Biochemist: The target is a PqqD family protein from Alphaproteobacteria: MERGTVVITADTVLRRKPDLVASDMGGETVMLDIDSGRYFGLSGVGPHLWDALARDTRVDALVASVREQFDAAPDEDVEHDVMEFLNRLVDKGLVRVVG

The starting nanobody is: EVQLVESGGGLVQAGGSLRLFCAASGFTLSNIFMAWLRQAPGKRREWVADIAGDDDTSYADSVKDRFTISRDNAKNTVSLQMNSLKPEDTAIYFCARPRNPNVYYILAFARDYAYWGQGTQVTVSS

In silico complex, binder last:
Amino acid sequence: MERGTVVITADTVLRRKPDLVASDMGGETVMLDIDSGRYFGLSGVGPHLWDALARDTRVDALVASVREQFDAAPDEDVEHDVMEFLNRLVDKGLVRVVG
Amino acid sequence: EVQLVESGGGLVQAGGSLRLFCAASGFTLSNIFMAWLRQAPGKRREWVADIAGDDDTSYADSVKDRFTISRDNAKNTVSLQMNSLKPEDTAIYFCARPRNPNVYYILAFARDYAYWGQGTQVTVSS
Repeated sequence: MERGTVVITADTVLRRKPDLVASDMGGETVMLDIDSGRYFGLSGVGPHLWDALARDTRVDALVASVREQFDAAPDEDVEHDVMEFLNRLVDKGLVRVVG
Repeated sequence: EVQLVESGGGLVQAGGSLRLFCAASGFTLSNIFMAWLRQAPGKRREWVADIAGDDDTSYADSVKDRFTISRDNAKNTVSLQMNSLKPEDTAIYFCARPRNPNVYYILAFARDYAYWGQGTQVTVSS
């Protein structure tokens, strides 16, 4: 069903868009999307997720990897924040749903 | 030095509207990335909306179509127009900026922001 925005779940498999040029710049990832001519920046947890998305990866595996690599504050909702971040990448066309 | 000061918060009945302002000093807001986040009692700070240097805007699903972020370069302010307010919108609202604001950022984590205002309280009564 095509109703616009794709809804992702824990079982969704994602992969970053091919052909993006990216560089690590002092702990940030800066990506050039040649099609739009825009530079996109990722900071903190973002570059970690971007690296993991070089291969087909399930959303629940991405959430688990953040829990393993980053200390969460007591009031942080890691799953919510990771899923919101991934939805934003899909919405901007930087990440695609594989399955 | 970089400073951000929020204003415009207050008490409003459900269904009402408020407009928040973020005044910047120590840097010029034109063509840079800025965001609004909020923190409800006992909850984490969560991303609400952002505006990129080219004025492209993004919104959290919970506020989409009710809130509008905008920039006023002449006043060096960013604002958040909040319509159709609900009790769950009750929170302290913060404007924030990443350390290097000159690119499009995709940021969903509060830890990724380097500069914060002190916040302004919004209370929505039922």

Structural biologist: All the structures and binding effects we discuss are computed predictions, not measurements.

Biochemist: The first round is A108->L, in the nanobody's CDR3, where alanine rests against target E84 and F85. How would you describe its impact on binding?

Structural biologist: Negative, the prediction says, so the starting design remains our template, the best so far. Leucine keeps F85 and trades E84 for target V45, while binder R44 and L107 lose hydrogen bonds to target H80 and R88, respectively. The extra bulk may unsettle the surrounding fit.

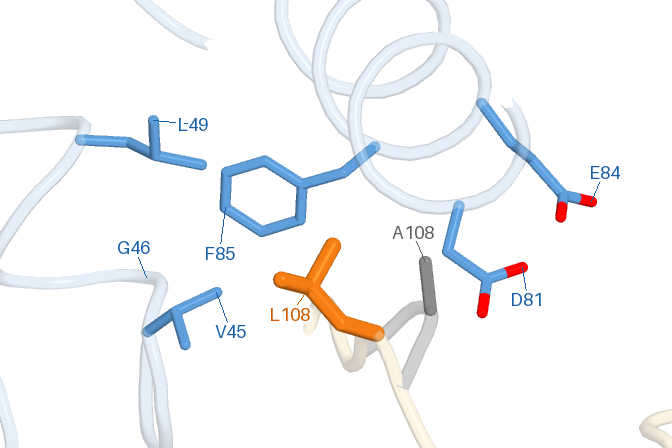
A108->L beside target V45, E84 and F85, with the old side chain gray, the new one orange and target residues blue. In every panel, a dashed line is a polar contact in that particular model; a bond that most other predictions lack is treated as absent in the text.

Biochemist: Binder D50, in CDR2, forms a salt bridge with target R88. Is the D50->N variant a stronger binder?

Structural biologist: No, it's predicted to be weaker. Asparagine is similar in size but neutral, and it only grazes R88, which suggests that the charge is what matters here.

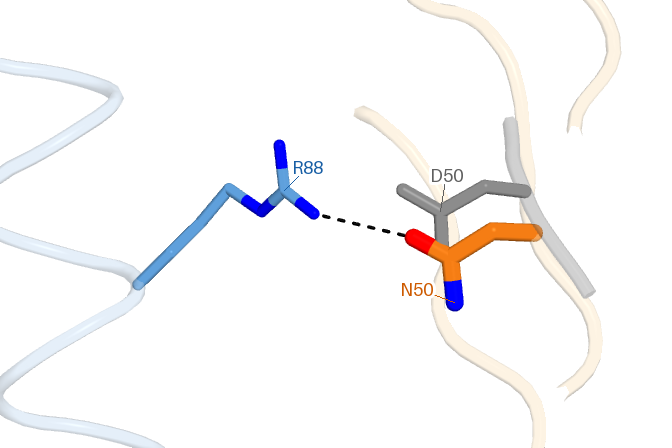
D50->N beside target R88.

Biochemist: In CDR3, Y104 lies against target F40 and makes a backbone-to-backbone hydrogen bond with target G41. Would Y104->M help or hurt the interaction?

Structural biologist: Neither, really, in the model, so the template stays. Methionine preserves both contacts and also touches target R38. A flexible, nonpolar chain can apparently stand in for the ring.

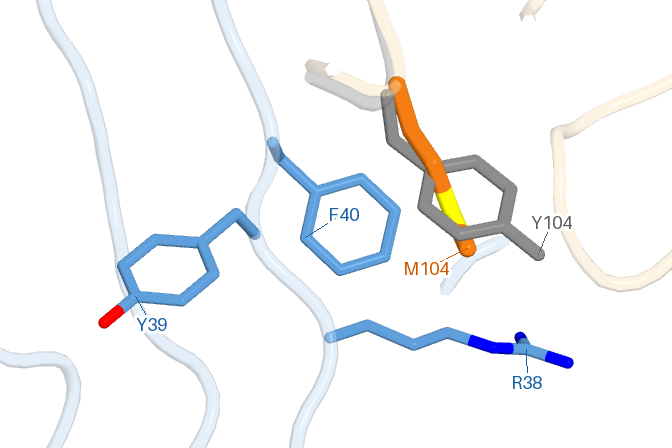
Y104->M with target R38, Y39 and F40.

Biochemist: Its CDR3 neighbor Y105 hydrogen-bonds to target E28 and sits against E28, G41 and S43. What is the impact of Y105->L?

Structural biologist: Negligible, by prediction, and we keep tyrosine. Leucine retains only the G41 contact, and binder R44 parts from target D77. Tyrosine's extra contacts seem to contribute little overall.

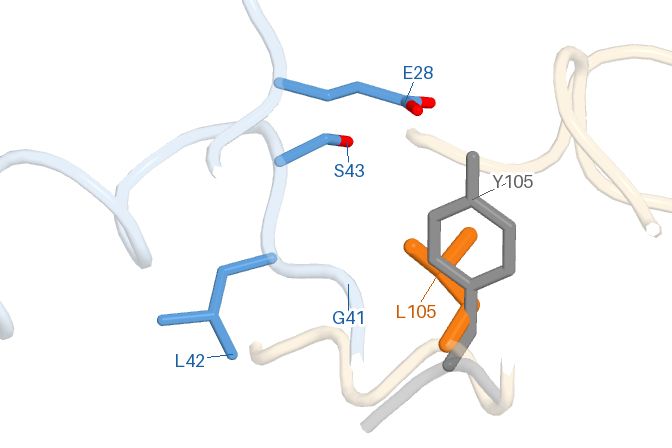
Y105->L with target E28, G41 and S43.

Biochemist: Back at binder Y104, with its contacts to target F40 and G41, is the Y104->T variant a stronger binder?

Structural biologist: No, it's expected to bind about as well, and isn't adopted. Threonine holds both contacts, though binder W47 loses touch with target E84. The G41 bond runs between backbones, which probably explains why such different side chains are tolerated.

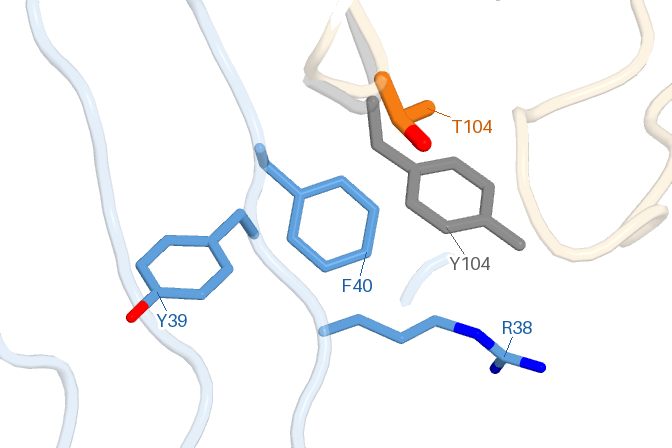
Y104->T with target R38, Y39 and F40.

Biochemist: D112, in CDR3, only brushes the target's S43, G44 and V45. Would D112->Y help or hurt?

Structural biologist: Neither, as computed, so aspartate stays. Tyrosine settles against G44 and binder V103 meets target Y39, but binder R44 leaves target D77 and binder L107 loses its hydrogen bond to target R88. The gains and losses may cancel.

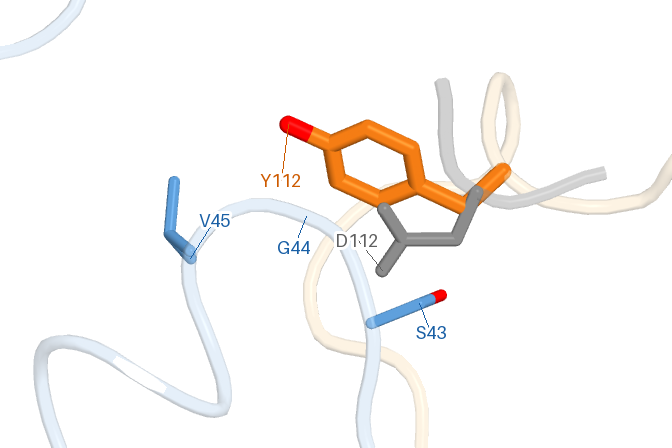
D112->Y with target S43, G44 and V45.

Biochemist: And how would you describe the impact of D112->F, replacing that same loosely engaged aspartate?

Structural biologist: Negative, going by the prediction. Phenylalanine leans on target S43, whereas tyrosine reaches G44. The rings differ only by a hydroxyl, and the contacts don't explain why this one fares worse.

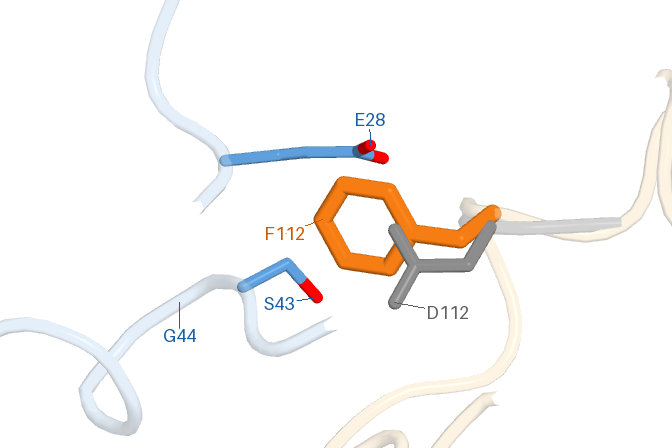
D112->F near target E28, S43 and G44, with the old binder overlaid on the new pose.

Biochemist: The next round puts Y104->E where the binder's tyrosine meets target F40 and G41. Is this variant a stronger binder?

Structural biologist: Yes, it's predicted to be stronger, and it becomes the template. Glutamate keeps both contacts and adds salt bridges to target R38 and K92. Elsewhere, binder D112 gains a backbone hydrogen bond to target S43, while binder S58 loses its bond to K92. Since neutral methionine and threonine make little difference here, the negative charge is the likely benefit.

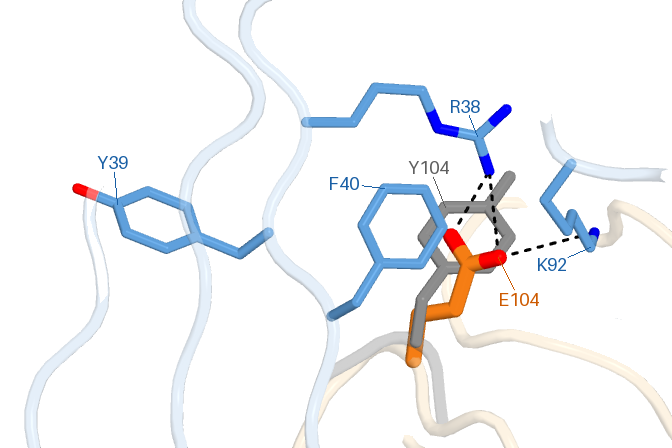
Y104->E with target R38, F40 and K92.

Biochemist: In this template, CDR3's F109 nestles among target V45, L49, D81, V82 and F85. Would F109->L help or hurt?

Structural biologist: Hurt, according to the model. Leucine loses that whole patch and merely skims target S43, and binder R44 and W47 give up contacts too. It is still hydrophobic, but perhaps too small to anchor the loop there.

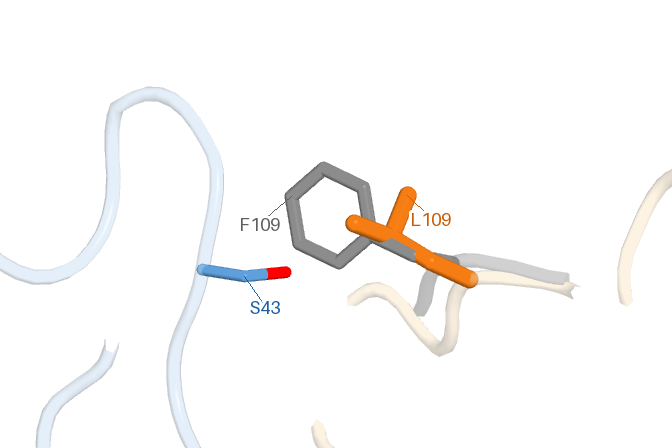
F109->L near target S43, with the old binder overlaid on the new pose.

Biochemist: Binder A108 still touches target E84 and F85. What impact does A108->L have with E104 in place?

Structural biologist: A negative one is predicted. Leucine ends up against target S43 instead, and binder I106 comes away from target F40 and K92. It looks as though the loop shifts to accommodate the larger residue.

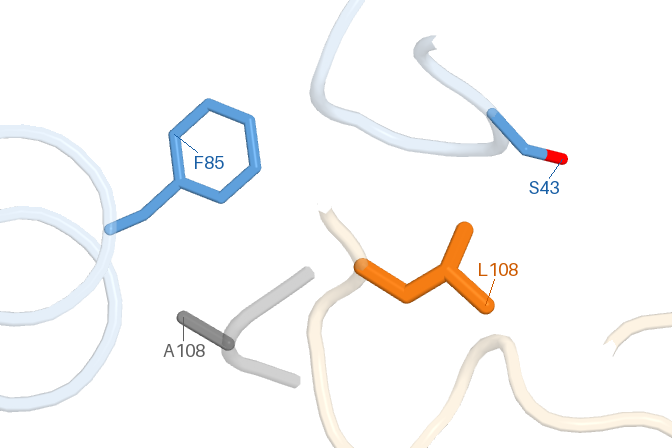
A108->L near target S43 and F85, with the old binder overlaid on the new pose.

Biochemist: Binder D112 now touches target S43, bonds to it through its own backbone, and hydrogen-bonds to the backbone of target V45. Is the D112->E variant a stronger binder?

Structural biologist: Yes, stronger in the model, so it joins E104 in the template. Glutamate keeps the V45 bond and lies against target G44 instead of S43. Binder S58 regains its bond to target K92, although binder N100 lets go of target E28. The charge is unchanged, so the added length may let the carboxylate reach the backbone more comfortably.

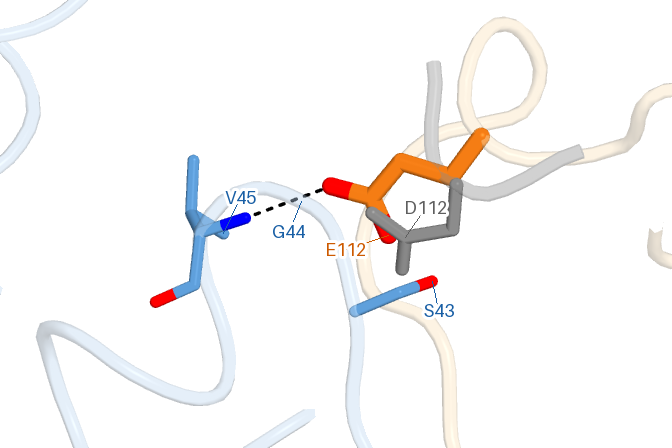
D112->E with target S43, G44 and V45.

Biochemist: With both glutamates present, binder A108 rests only on target F85. Would A108->L help or hurt here?

Structural biologist: Hurt again, by prediction. Leucine touches target D81 and V82 as well as F85, but binder F109 loses target V78 and binder Y105 loses target L42. In every template tried, bulk here seems to come at its neighbors' expense.

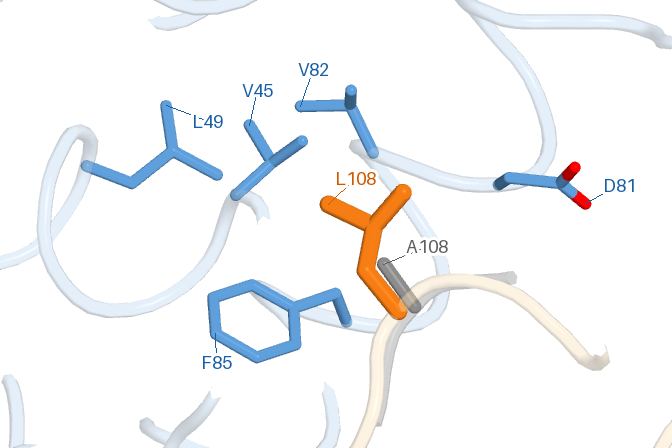
A108->L with target D81, V82 and F85.

Biochemist: Binder E112 lies against target G44 and bonds to the V45 backbone. How would you describe the impact of E112->G?

Structural biologist: Strongly negative, as modelled. Glycine makes a backbone hydrogen bond to target S43, but both of glutamate's contacts vanish, and binder F109 slips from target V66. Removing the side chain probably releases a tether and makes the loop floppier.

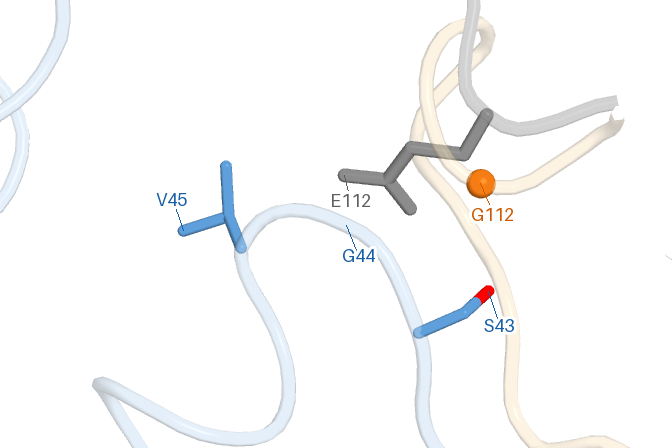
E112->G with target S43, G44 and V45.

Biochemist: The template's F109 contacts target V45, V66, E76, V78 and D81. Is the F109->M variant a stronger binder?

Structural biologist: No, it's predicted to be far weaker. Methionine keeps only V45, and binder R44 no longer rests against target D81. Taken with the leucine result, this suggests the pocket needs a broad, rigid ring, and that hydrophobicity alone isn't enough.

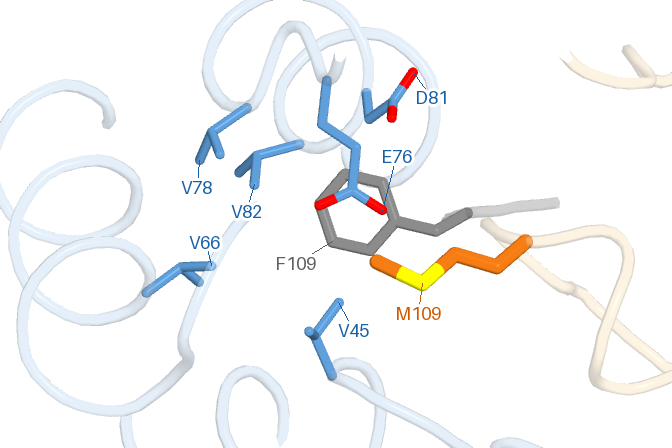
F109->M with target V45, V66, E76, V78 and D81.

Biochemist: I106, in CDR3, pairs its backbone with target G41 and tucks against target F85, R88, L89 and K92. Would I106->R help or hurt?

Structural biologist: It's expected to hurt badly. Arginine abandons all of those for a salt bridge with target E28, and binder E104 loses its bridge to target R38. A long, positive side chain is probably unwelcome in a hydrophobic site bordered by positive charges.

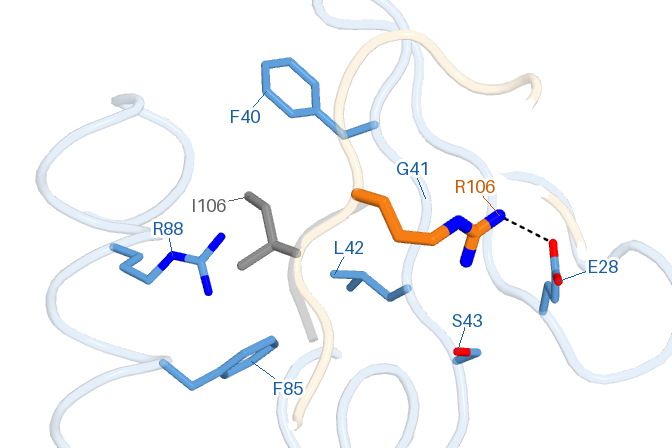
I106->R with target E28, G41, F85 and R88.

Biochemist: Binder Y105 currently hydrogen-bonds to target E28 and lies along E28, G41 and L42. What is the impact of Y105->W?

Structural biologist: Negative, in the prediction. Tryptophan touches the same residues without the hydrogen bond. Binder E104 gains a backbone bond to target Y39, but binder E112 loses its bond to target V45, and binder F109 loses target V66. The larger ring may nudge those anchors out of place.

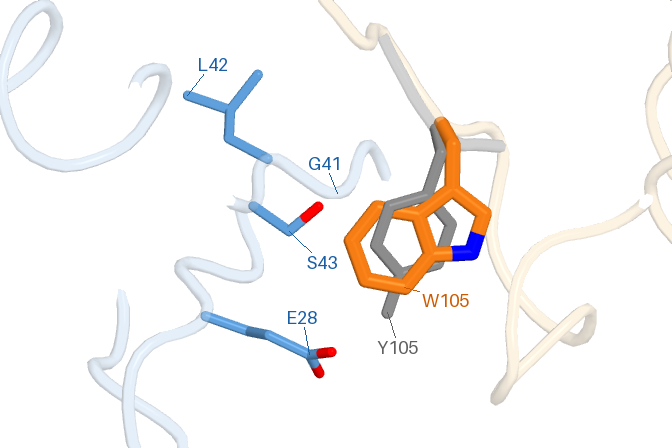
Y105->W with target E28, G41 and L42.

Biochemist: Replacing that same tyrosine beside target E28, G41 and L42, is the Y105->N variant a stronger binder?

Structural biologist: Yes, it's computed to be stronger, and it becomes the template. Asparagine hardly reaches target G41 and R88, so its own contacts don't explain the gain. Binder R44 and W47 pick up target D77 and E84, respectively, and binder E104 bonds to the target's Y39 backbone, though that also happens with tryptophan. A small polar residue may let the rest of the interface settle.

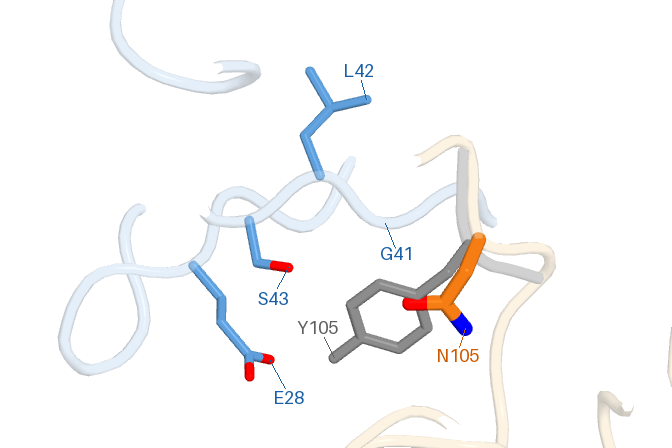
Y105->N with target E28, G41 and L42.

Biochemist: Which design comes out best overall?

Structural biologist: The one carrying Y104->E + Y105->N + D112->E. It is predicted to bind far better than the starting nanobody, and its interface is modelled with confidence.

Its sequence is: EVQLVESGGGLVQAGGSLRLFCAASGFTLSNIFMAWLRQAPGKRREWVADIAGDDDTSYADSVKDRFTISRDNAKNTVSLQMNSLKPEDTAIYFCARPRNPNVENILAFAREYAYWGQGTQVTVSS

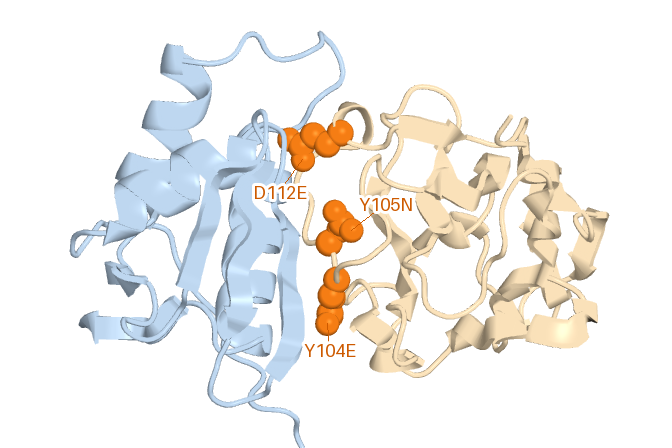
The final complex, with the target pale blue, the binder pale orange and the side chains changed by Y104->E + Y105->N + D112->E as orange spheres.

Biochemist: So what does this target want from a binder?

Structural biologist: The predictions favor hydrophobic anchors in CDR3, with acidic residues around them. Binder I106 fits against target F40, F85 and L89, and binder F109 puts an aromatic ring among target V45, V66, V78 and V82. The backbones of binder 104 and 106 pair with the target strand carrying Y39 and G41.

Glutamate is favored at binder 104, facing target R38 and K92, and at binder 112, reaching the target's V45 backbone. Binder D50 is best left charged for target R88. Binder D54 and D56 also meet the target's basic patch, and binder R44 and R111 pair with target D81 and E76, though no mutation tests those positions.

On the binder, the predictions also favor alanine over leucine at 108, and asparagine over the larger residues tried at 105. They argue against tryptophan at 105, arginine at 106, leucine or methionine at 109, and glycine or phenylalanine at 112.